# Fitting a nanobody to a nuclear transport factor 2 family protein

An arginine stood out at this site, its long, positively charged side chain rising from a strand between an isoleucine and a methionine. It belonged to the target, a nuclear transport factor 2 family protein from Runella. Nothing here was measured; structures and binding effects alike were computational predictions.

Target sequence: MNTTKNIQLVQNNYTAFGKGDMDTFFGNLSDNFVWEALYPEMVPYGGMYQGKQQVGTMLQSMGSNLDIRMFSPEEFFVNQNKVVVIGQETATVKNTGKTYHQRWVHIWEVDENNKLTRITSYNDTDAIKEAFFK

Starting nanobody: QVQLQESGGGLVQPGGSLRLSCAASGSSISGSNLGWYRQPPGKQREWVATISKEGRPDYADSVKGRFAISRDNAKNTVYLQMNDLKPEDTAVYYCNAFRRFLNSWGQGTQVTVSS

Structure prediction before any mutation:
Amino acid sequence: MNTTKNIQLVQNNYTAFGKGDMDTFFGNLSDNFVWEALYPEMVPYGGMYQGKQQVGTMLQSMGSNLDIRMFSPEEFFVNQNKVVVIGQETATVKNTGKTYHQRWVHIWEVDENNKLTRITSYNDTDAIKEAFFK
Amino acid sequence: QVQLQESGGGLVQPGGSLRLSCAASGSSISGSNLGWYRQPPGKQREWVATISKEGRPDYADSVKGRFAISRDNAKNTVYLQMNDLKPEDTAVYYCNAFRRFLNSWGQGTQVTVSS
């Protein structure tokens, strides 16, 4: 199992996103990529997003709702085709002006063609829910 | 790519004050969101305060009214004024600069609040 390359692919995808290199970011995703975004019900960019077009819509929704103050992937763990990332985030919800801080977990899945096939994003739902309420 | 150096930590009695400084070098902080985070003994790093690139401060509930974050872009420095310190404020304090999804962290400065 090529676990080192799986971590590098995930690291590269965070870097591409941070640089605004969306060609690389989407190019690393499989055509059937799924983002399962586990957020409280009032968060408009939560839920299931299938394929690159829906992921793009989800990212645009997130950007219109949040002012990201800090986002830091910190610990990377790999087992076979899964890469688990633990990180932190501080963000201000634009509509409420409230700032939250959370520790998050992302679980990425990689196929045999070195494409990312899934991300499941786990969040501190209480912290985010409080920031989205007026 | 900014490099960060914290200073101003130390031993202080409960109720006392400290002012932390975080000097940046390598590039300007004017386009960065800045923050202070702390790691208490045996715990994970937690958020203390942020100040946006436009100068808006935000604070964790546990420090509101006691701590004040400020920035001086001309001196390339971020500050944390800590008043009415309590034993639970004991931690290593880290500054963070964040721009375009890139983080820079300092190495930390120890704050110990003990009678």

Numbering runs sequentially along each chain, without an antibody scheme. Initially, the binder's CDR1 and CDR2 loops flanked that arginine, Arg69. Its CDR3 lay across target Ile68 to Phe71 and reached the helix carrying Phe17, while its framework covered neighboring strands. Each variant was made from the incumbent, the best design so far.

## N33R and T50Q

Binder Asn33, in CDR1, hydrogen-bonded to the target's Ile68 backbone and rested against Arg69; Thr50, in CDR2, grazed target Arg69 and Thr90. When modeled, these swaps appeared to impair binding severely, and they were discarded. No reliable pose emerged, though longer side chains and another positive charge plausibly sat badly beside Arg69.

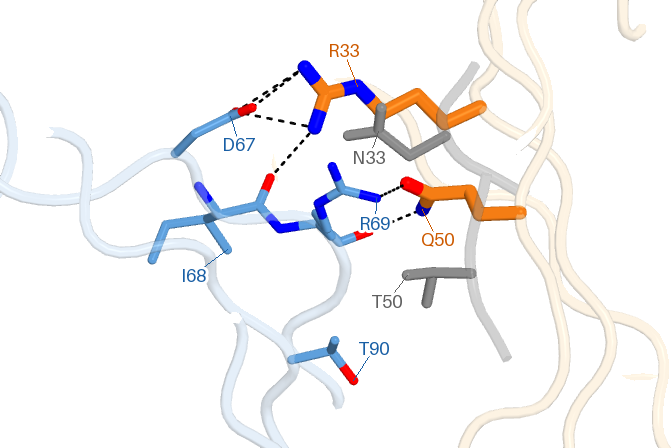
N33R and T50Q, with old side chains gray, new ones orange, and target Asp67, Ile68, Arg69 and Thr90 blue. Dashes in these pictures mark polar contacts in a single prediction; the text follows the consensus of the predictions, so the two can differ.

## P57A and N103S

Binder Pro57, in CDR2, had no lasting target contact, while CDR3's Asn103 hydrogen-bonded to the target's Phe71 backbone. Predicted binding persisted essentially unchanged, so the incumbent stayed. Serine, also small and polar, made the same bond, and contact shifts elsewhere brought no net benefit.

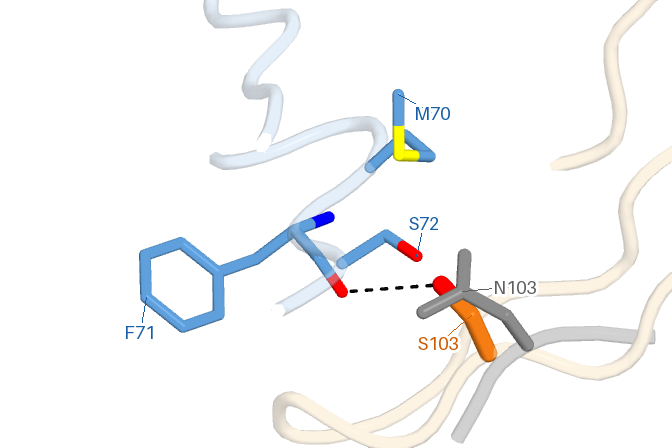
N103S beside target Met70, Phe71 and Ser72.

## D58H and N103I

Binder Asp58, in CDR2, formed a salt bridge with target Arg69 and a hydrogen bond with Thr99; binder Asn103 held the Phe71 backbone. The swaps yielded a binder expected to grip far less firmly, and were dropped. Its placement was uncertain. Histidine lacks the negative charge and isoleucine's side chain cannot hydrogen-bond, so either could have hurt.

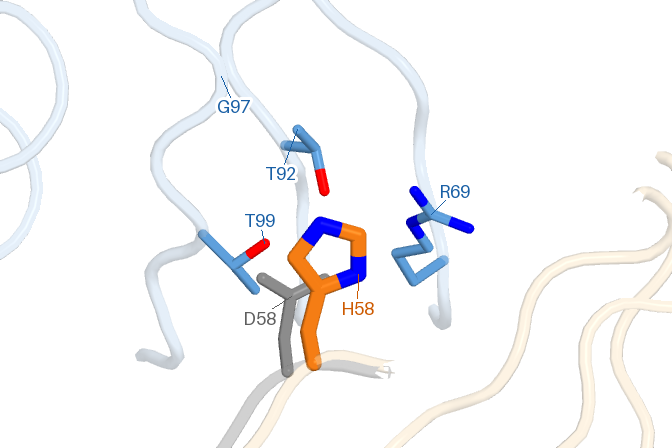
D58H beside target Arg69, Gly97 and Thr99.

## R56Y, D58W and N103S

Binder Arg56, in CDR2, bonded to the target's Gly97 backbone but lay near the like-charged Arg69. It changed along with Asp58 and Asn103, the partners of target Arg69 and Phe71. The modeled complex seemed much more loosely bound, and the incumbent stood. Without a trustworthy pose, crowding by the new aromatic rings was only a guess.

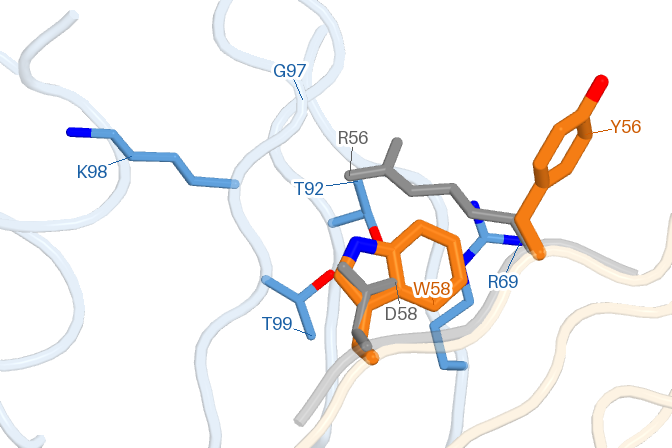
D58W and R56Y beside target Arg69, Gly97 and Thr99.

## R56V, F98E and R100Y

In the binder's CDR3, Phe98 covered target Ile68 through Phe71 and Arg100 brushed Gly18 and Lys19; in CDR2, Arg56 held target Gly97. Following these swaps, predicted binding was reduced, and none was kept.

Val56 bonded to target Arg69 through its own backbone and Tyr100 settled against Gly18 and Lys19, but Glu98 touched only Met70, and the binder's Asp58 salt bridge disappeared. A charge against greasy methionine may have been costly, though no swap was isolated.

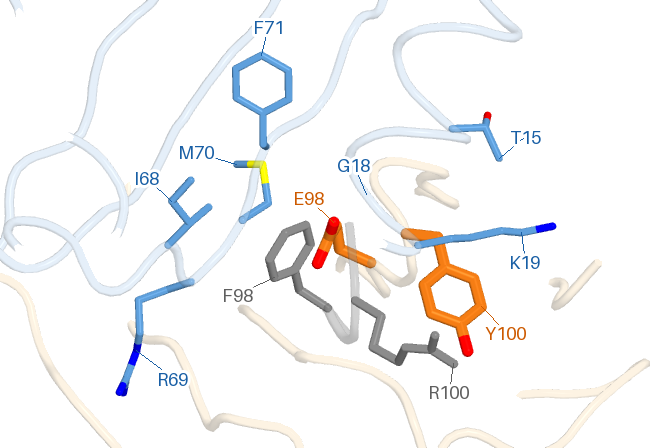
F98E and R100Y beside target Gly18, Lys19 and Ile68 through Phe71.

## R100L

Binder Arg100 only skimmed target Gly18 and Lys19. Modeling leucine there appeared to leave binding unaffected, and arginine stayed. Leucine touched the same residues just as lightly, suggesting that this side chain contributed little.

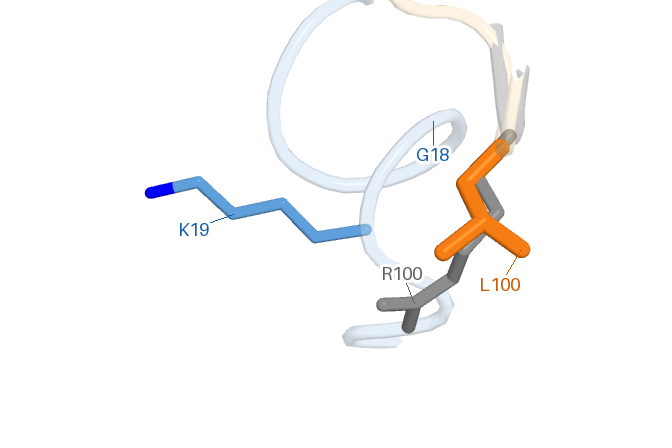
R100L beside target Gly18 and Lys19.

## N33Y, T50W and S52D

Binder Asn33 leaned on target Arg69 and bonded to the Ile68 backbone, while CDR2's Thr50 and Ser52 just reached Arg69. Relative to the incumbent, computed binding deteriorated sharply, and the variant was set aside. No dependable pose was found. Aspartate might complement arginine, but the large rings perhaps left no room.

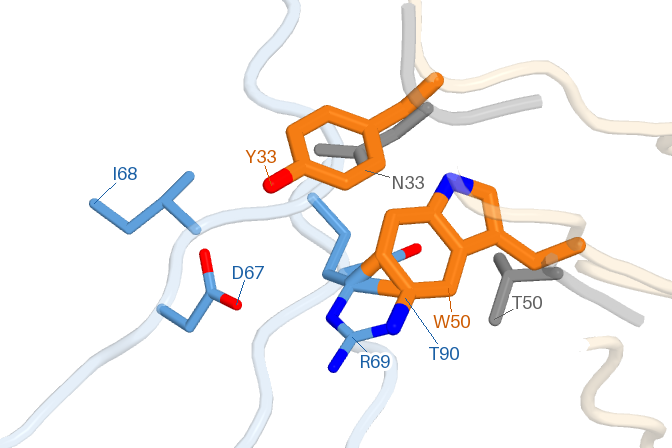
N33Y and T50W beside target Asp67, Ile68, Arg69 and Thr90.

## F101Y

Binder Phe101, in CDR3, nestled among target Phe17, Gly18, Ile68 and Phe71. Tyrosine gave a binder predicted to grip about as firmly, leaving the incumbent in place. Its ring met the same largely hydrophobic patch, and the hydroxyl apparently added nothing.

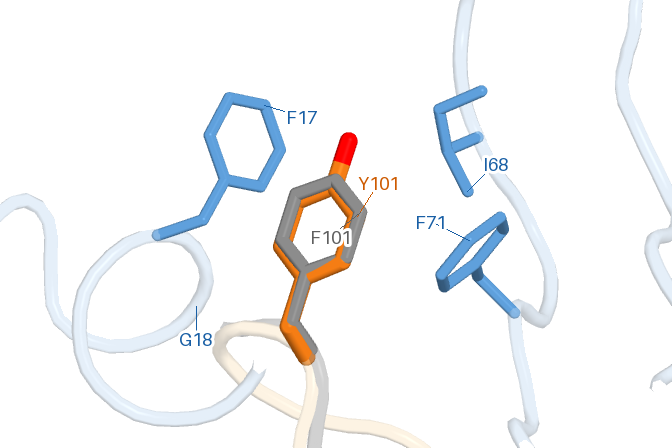
F101Y beside target Phe17, Gly18, Ile68 and Phe71.

## F98N

Binder Phe98 lay along target Ile68, Arg69, Met70 and Phe71. With asparagine there, the modeled complex seemed more tightly bound, and this variant became the incumbent.

Asn98 touched only Arg69 and Met70, but other binder residues gained: Asn33 bonded to target Asp67, Thr50 met Arg69, and Leu102 met Gly18. A smaller, neutral side chain may have let the surrounding loops settle closer.

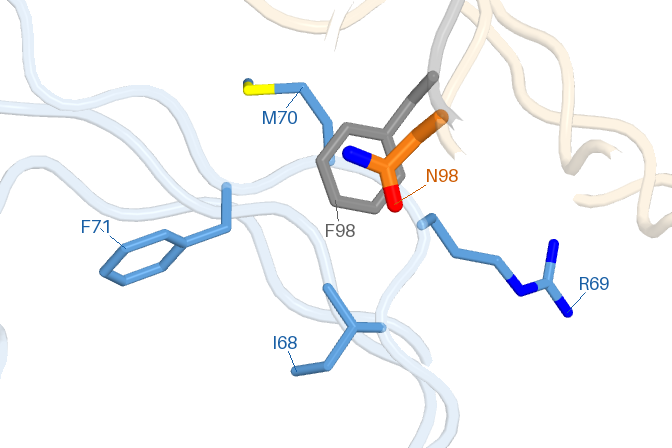
F98N beside target Ile68 through Phe71.

## D58T and N98Q

In this incumbent, binder Asp58 touched and hydrogen-bonded to target Thr99, and Asn98 rested on Arg69 and Met70. After the swaps, predicted binding was greatly reduced, and the pair was rejected.

Thr58 preserved the Thr99 contacts, while Gln98 added target Ile68 and a bond to the Phe71 backbone. Binder Tyr37 lost touch with target His101, but the contacts hardly explained so large a decline.

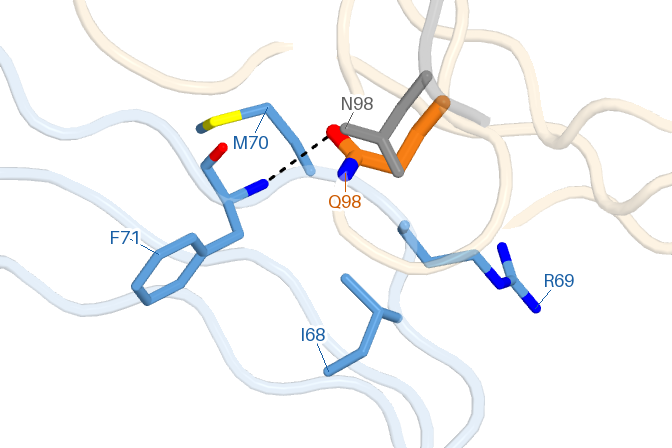
N98Q beside target Ile68 through Phe71.

## N33S and L102Q

Binder Asn33 bonded to target Asp67 and Ile68 while touching Arg69; CDR3's Leu102 lay against Gly18 and Lys19. In the model, these swaps appeared to leave binding much the same, and neither was adopted. Ser33 kept only the Arg69 contact and Gln102 kept both helix contacts, hinting that Asn33's hydrogen bonds were dispensable.

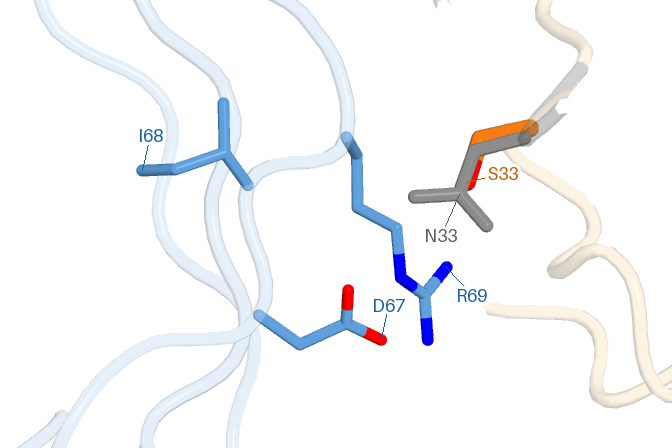
N33S beside target Asp67, Ile68 and Arg69.

## F101I

Binder Phe101 now contacted target Phe17, Ile68 and Phe71. Against the incumbent, predicted binding deteriorated, so phenylalanine remained. Isoleucine kept both aromatic neighbors but lost Ile68, perhaps because a side chain branching near the backbone fitted the patch poorly.

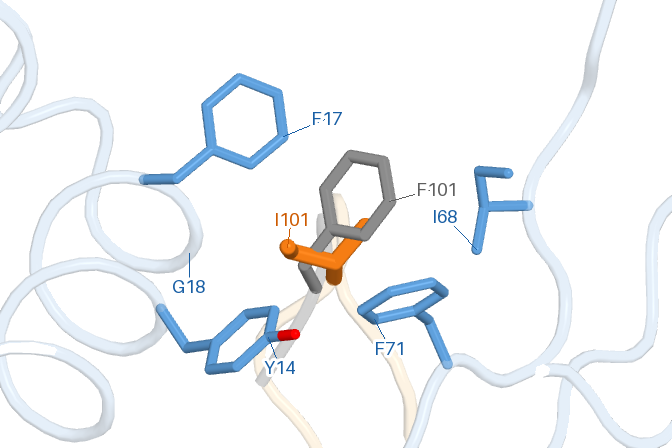
F101I beside target Tyr14, Phe17, Ile68 and Phe71.

## N98Q and N103S

Binder Asn98 sat on target Arg69 and Met70, and Asn103 bonded to the Phe71 backbone. These swaps yielded a binder expected to grip more firmly, which became the incumbent.

Gln98 additionally reached target Ile68 and the Phe71 backbone, while Ser103 preserved the existing bond. The added backbone bond may have helped, though neither swap was tested alone. Glutamine's presence here cast suspicion on D58T in the earlier pairing.

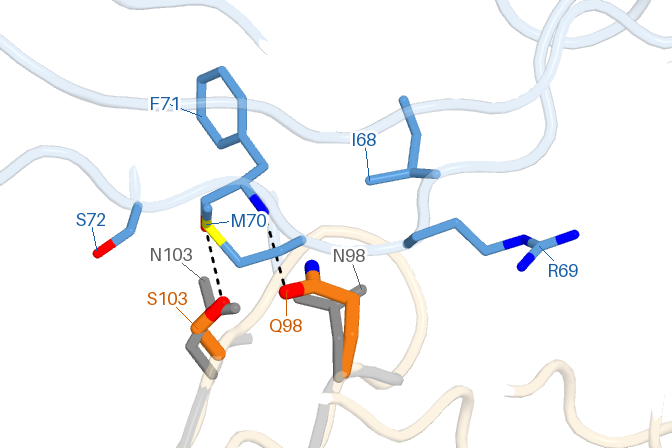
N98Q and N103S beside target Ile68 through Ser72.

## Q98D and F101L

Binder Gln98 spanned target Ile68 to Met70 and bonded to the Phe71 backbone; Phe101 touched Phe17, Ile68 and Phe71. With both swapped, the computed complex seemed more loosely bound, and the incumbent held.

Leu101 retained those partners. Asp98 kept the backbone bond but lost Ile68, and binder Asn33 and Arg56 lost contacts with target Asp67 and Gly97, respectively. Partly burying a carboxylate was a plausible cost.

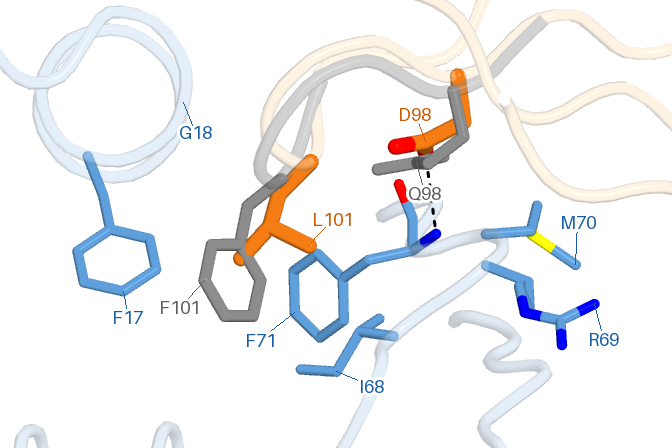
F101L and Q98D beside target Phe17, Gly18 and Ile68 through Phe71.

## F101L

Binder Phe101, against target Phe17, Ile68 and Phe71, was next changed alone. Following this swap, predicted binding was essentially unaltered, and phenylalanine stayed. Leucine traded Phe71 for Gly18 but, unlike isoleucine, still reached Ile68. That pointed to Q98D as the likely liability in the preceding variant.

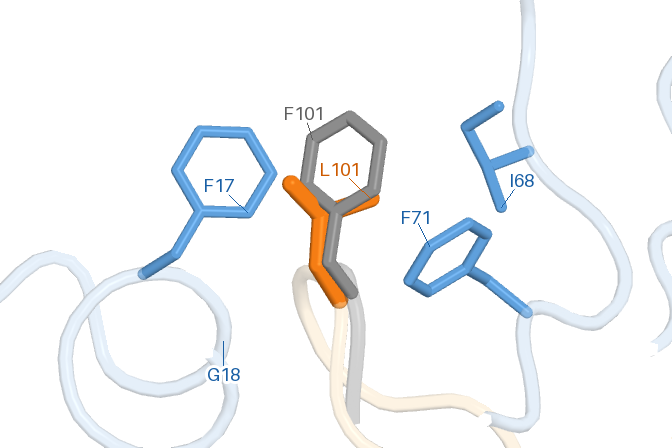
F101L beside target Phe17, Gly18, Ile68 and Phe71.

## E54D, Q98N and R99V

Binder Glu54, in CDR2, sat near the like-charged target Asp67. In CDR3, Gln98 lay along target Ile68 to Phe71, and Arg99 grazed Gly18. Modeled together, the swaps appeared to enhance binding, and all were carried forward.

Asp54 made no stable target contact, possibly easing repulsion. Asn98 bonded to the backbones of both Ile68 and Phe71, and Val99 still only grazed Gly18. Binder Arg100 gained a bond to the target's Phe17 backbone, while Asp58 lost a salt bridge to target Arg69 and Arg45 a bond to target Gln88. No single swap could be credited.

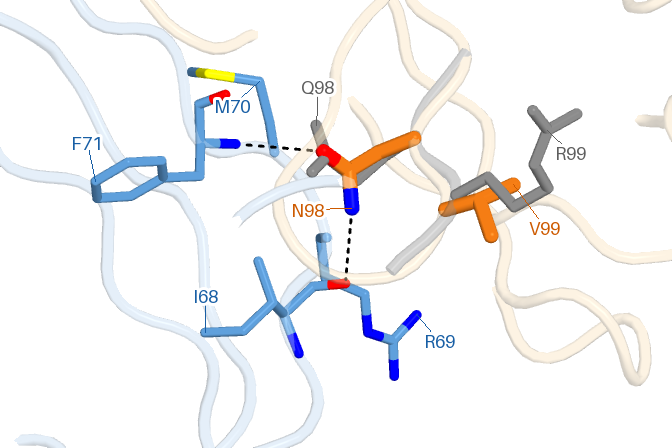
Q98N and R99V beside target Ile68 through Phe71.

## L102M

Binder Leu102 rested on target Gly18. Relative to the incumbent, predicted binding was about unchanged, so leucine remained. Methionine also reached target Thr15 and Lys19, but binder Asn98 lost its Ile68 backbone bond, perhaps offsetting the gain.

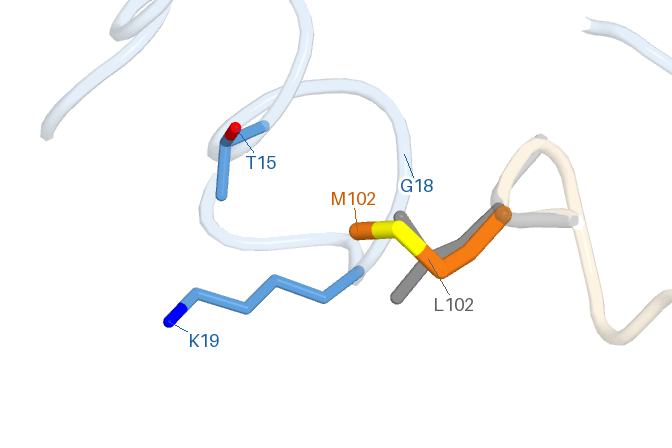
L102M beside target Thr15, Gly18 and Lys19.

## What this target wants from a binder

The best design came from the E54D, Q98N and R99V variant. It differed from the start by E54D, F98N, R99V and N103S, and was predicted to bind far better, with a confidently modeled interface.

Final nanobody: QVQLQESGGGLVQPGGSLRLSCAASGSSISGSNLGWYRQPPGKQREWVATISKDGRPDYADSVKGRFAISRDNAKNTVYLQMNDLKPEDTAVYYCNANVRFLSSWGQGTQVTVSS

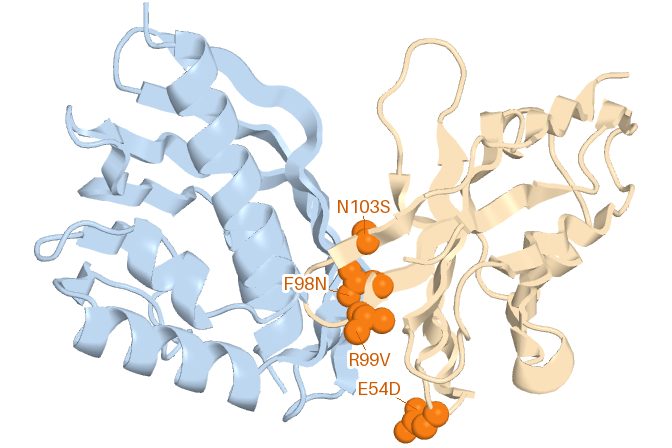
The final complex, with the target pale blue, the binder pale orange, and side chains that differ from the start as orange spheres.

Along the target strand from Ile68 to Phe71, the predictions favored neutral side chains able to bond to backbone: asparagine or glutamine at binder position 98, and serine or asparagine at 103. The patch around target Phe17 and Ile68 suited phenylalanine, tyrosine or leucine at binder 101, while positions 100 and 102 tolerated some change.

Around target Arg69, the predictions favored compact binder residues at 33 and 50, with Asp58 bonded to target Thr99. The binder's framework supplied further contacts that no swap tested: Tyr37 and Trp47 on target Thr90 and His101, Gln44 on Arg103, Arg45 paired with Glu74, and Trp105 on Met70 and Ser72.

The predictions argued against isoleucine at binder 101. Less certainly, because these swaps came in combinations, they also argued against an acid at 98, replacing Asp58, and bulky side chains crowding the target's Arg69.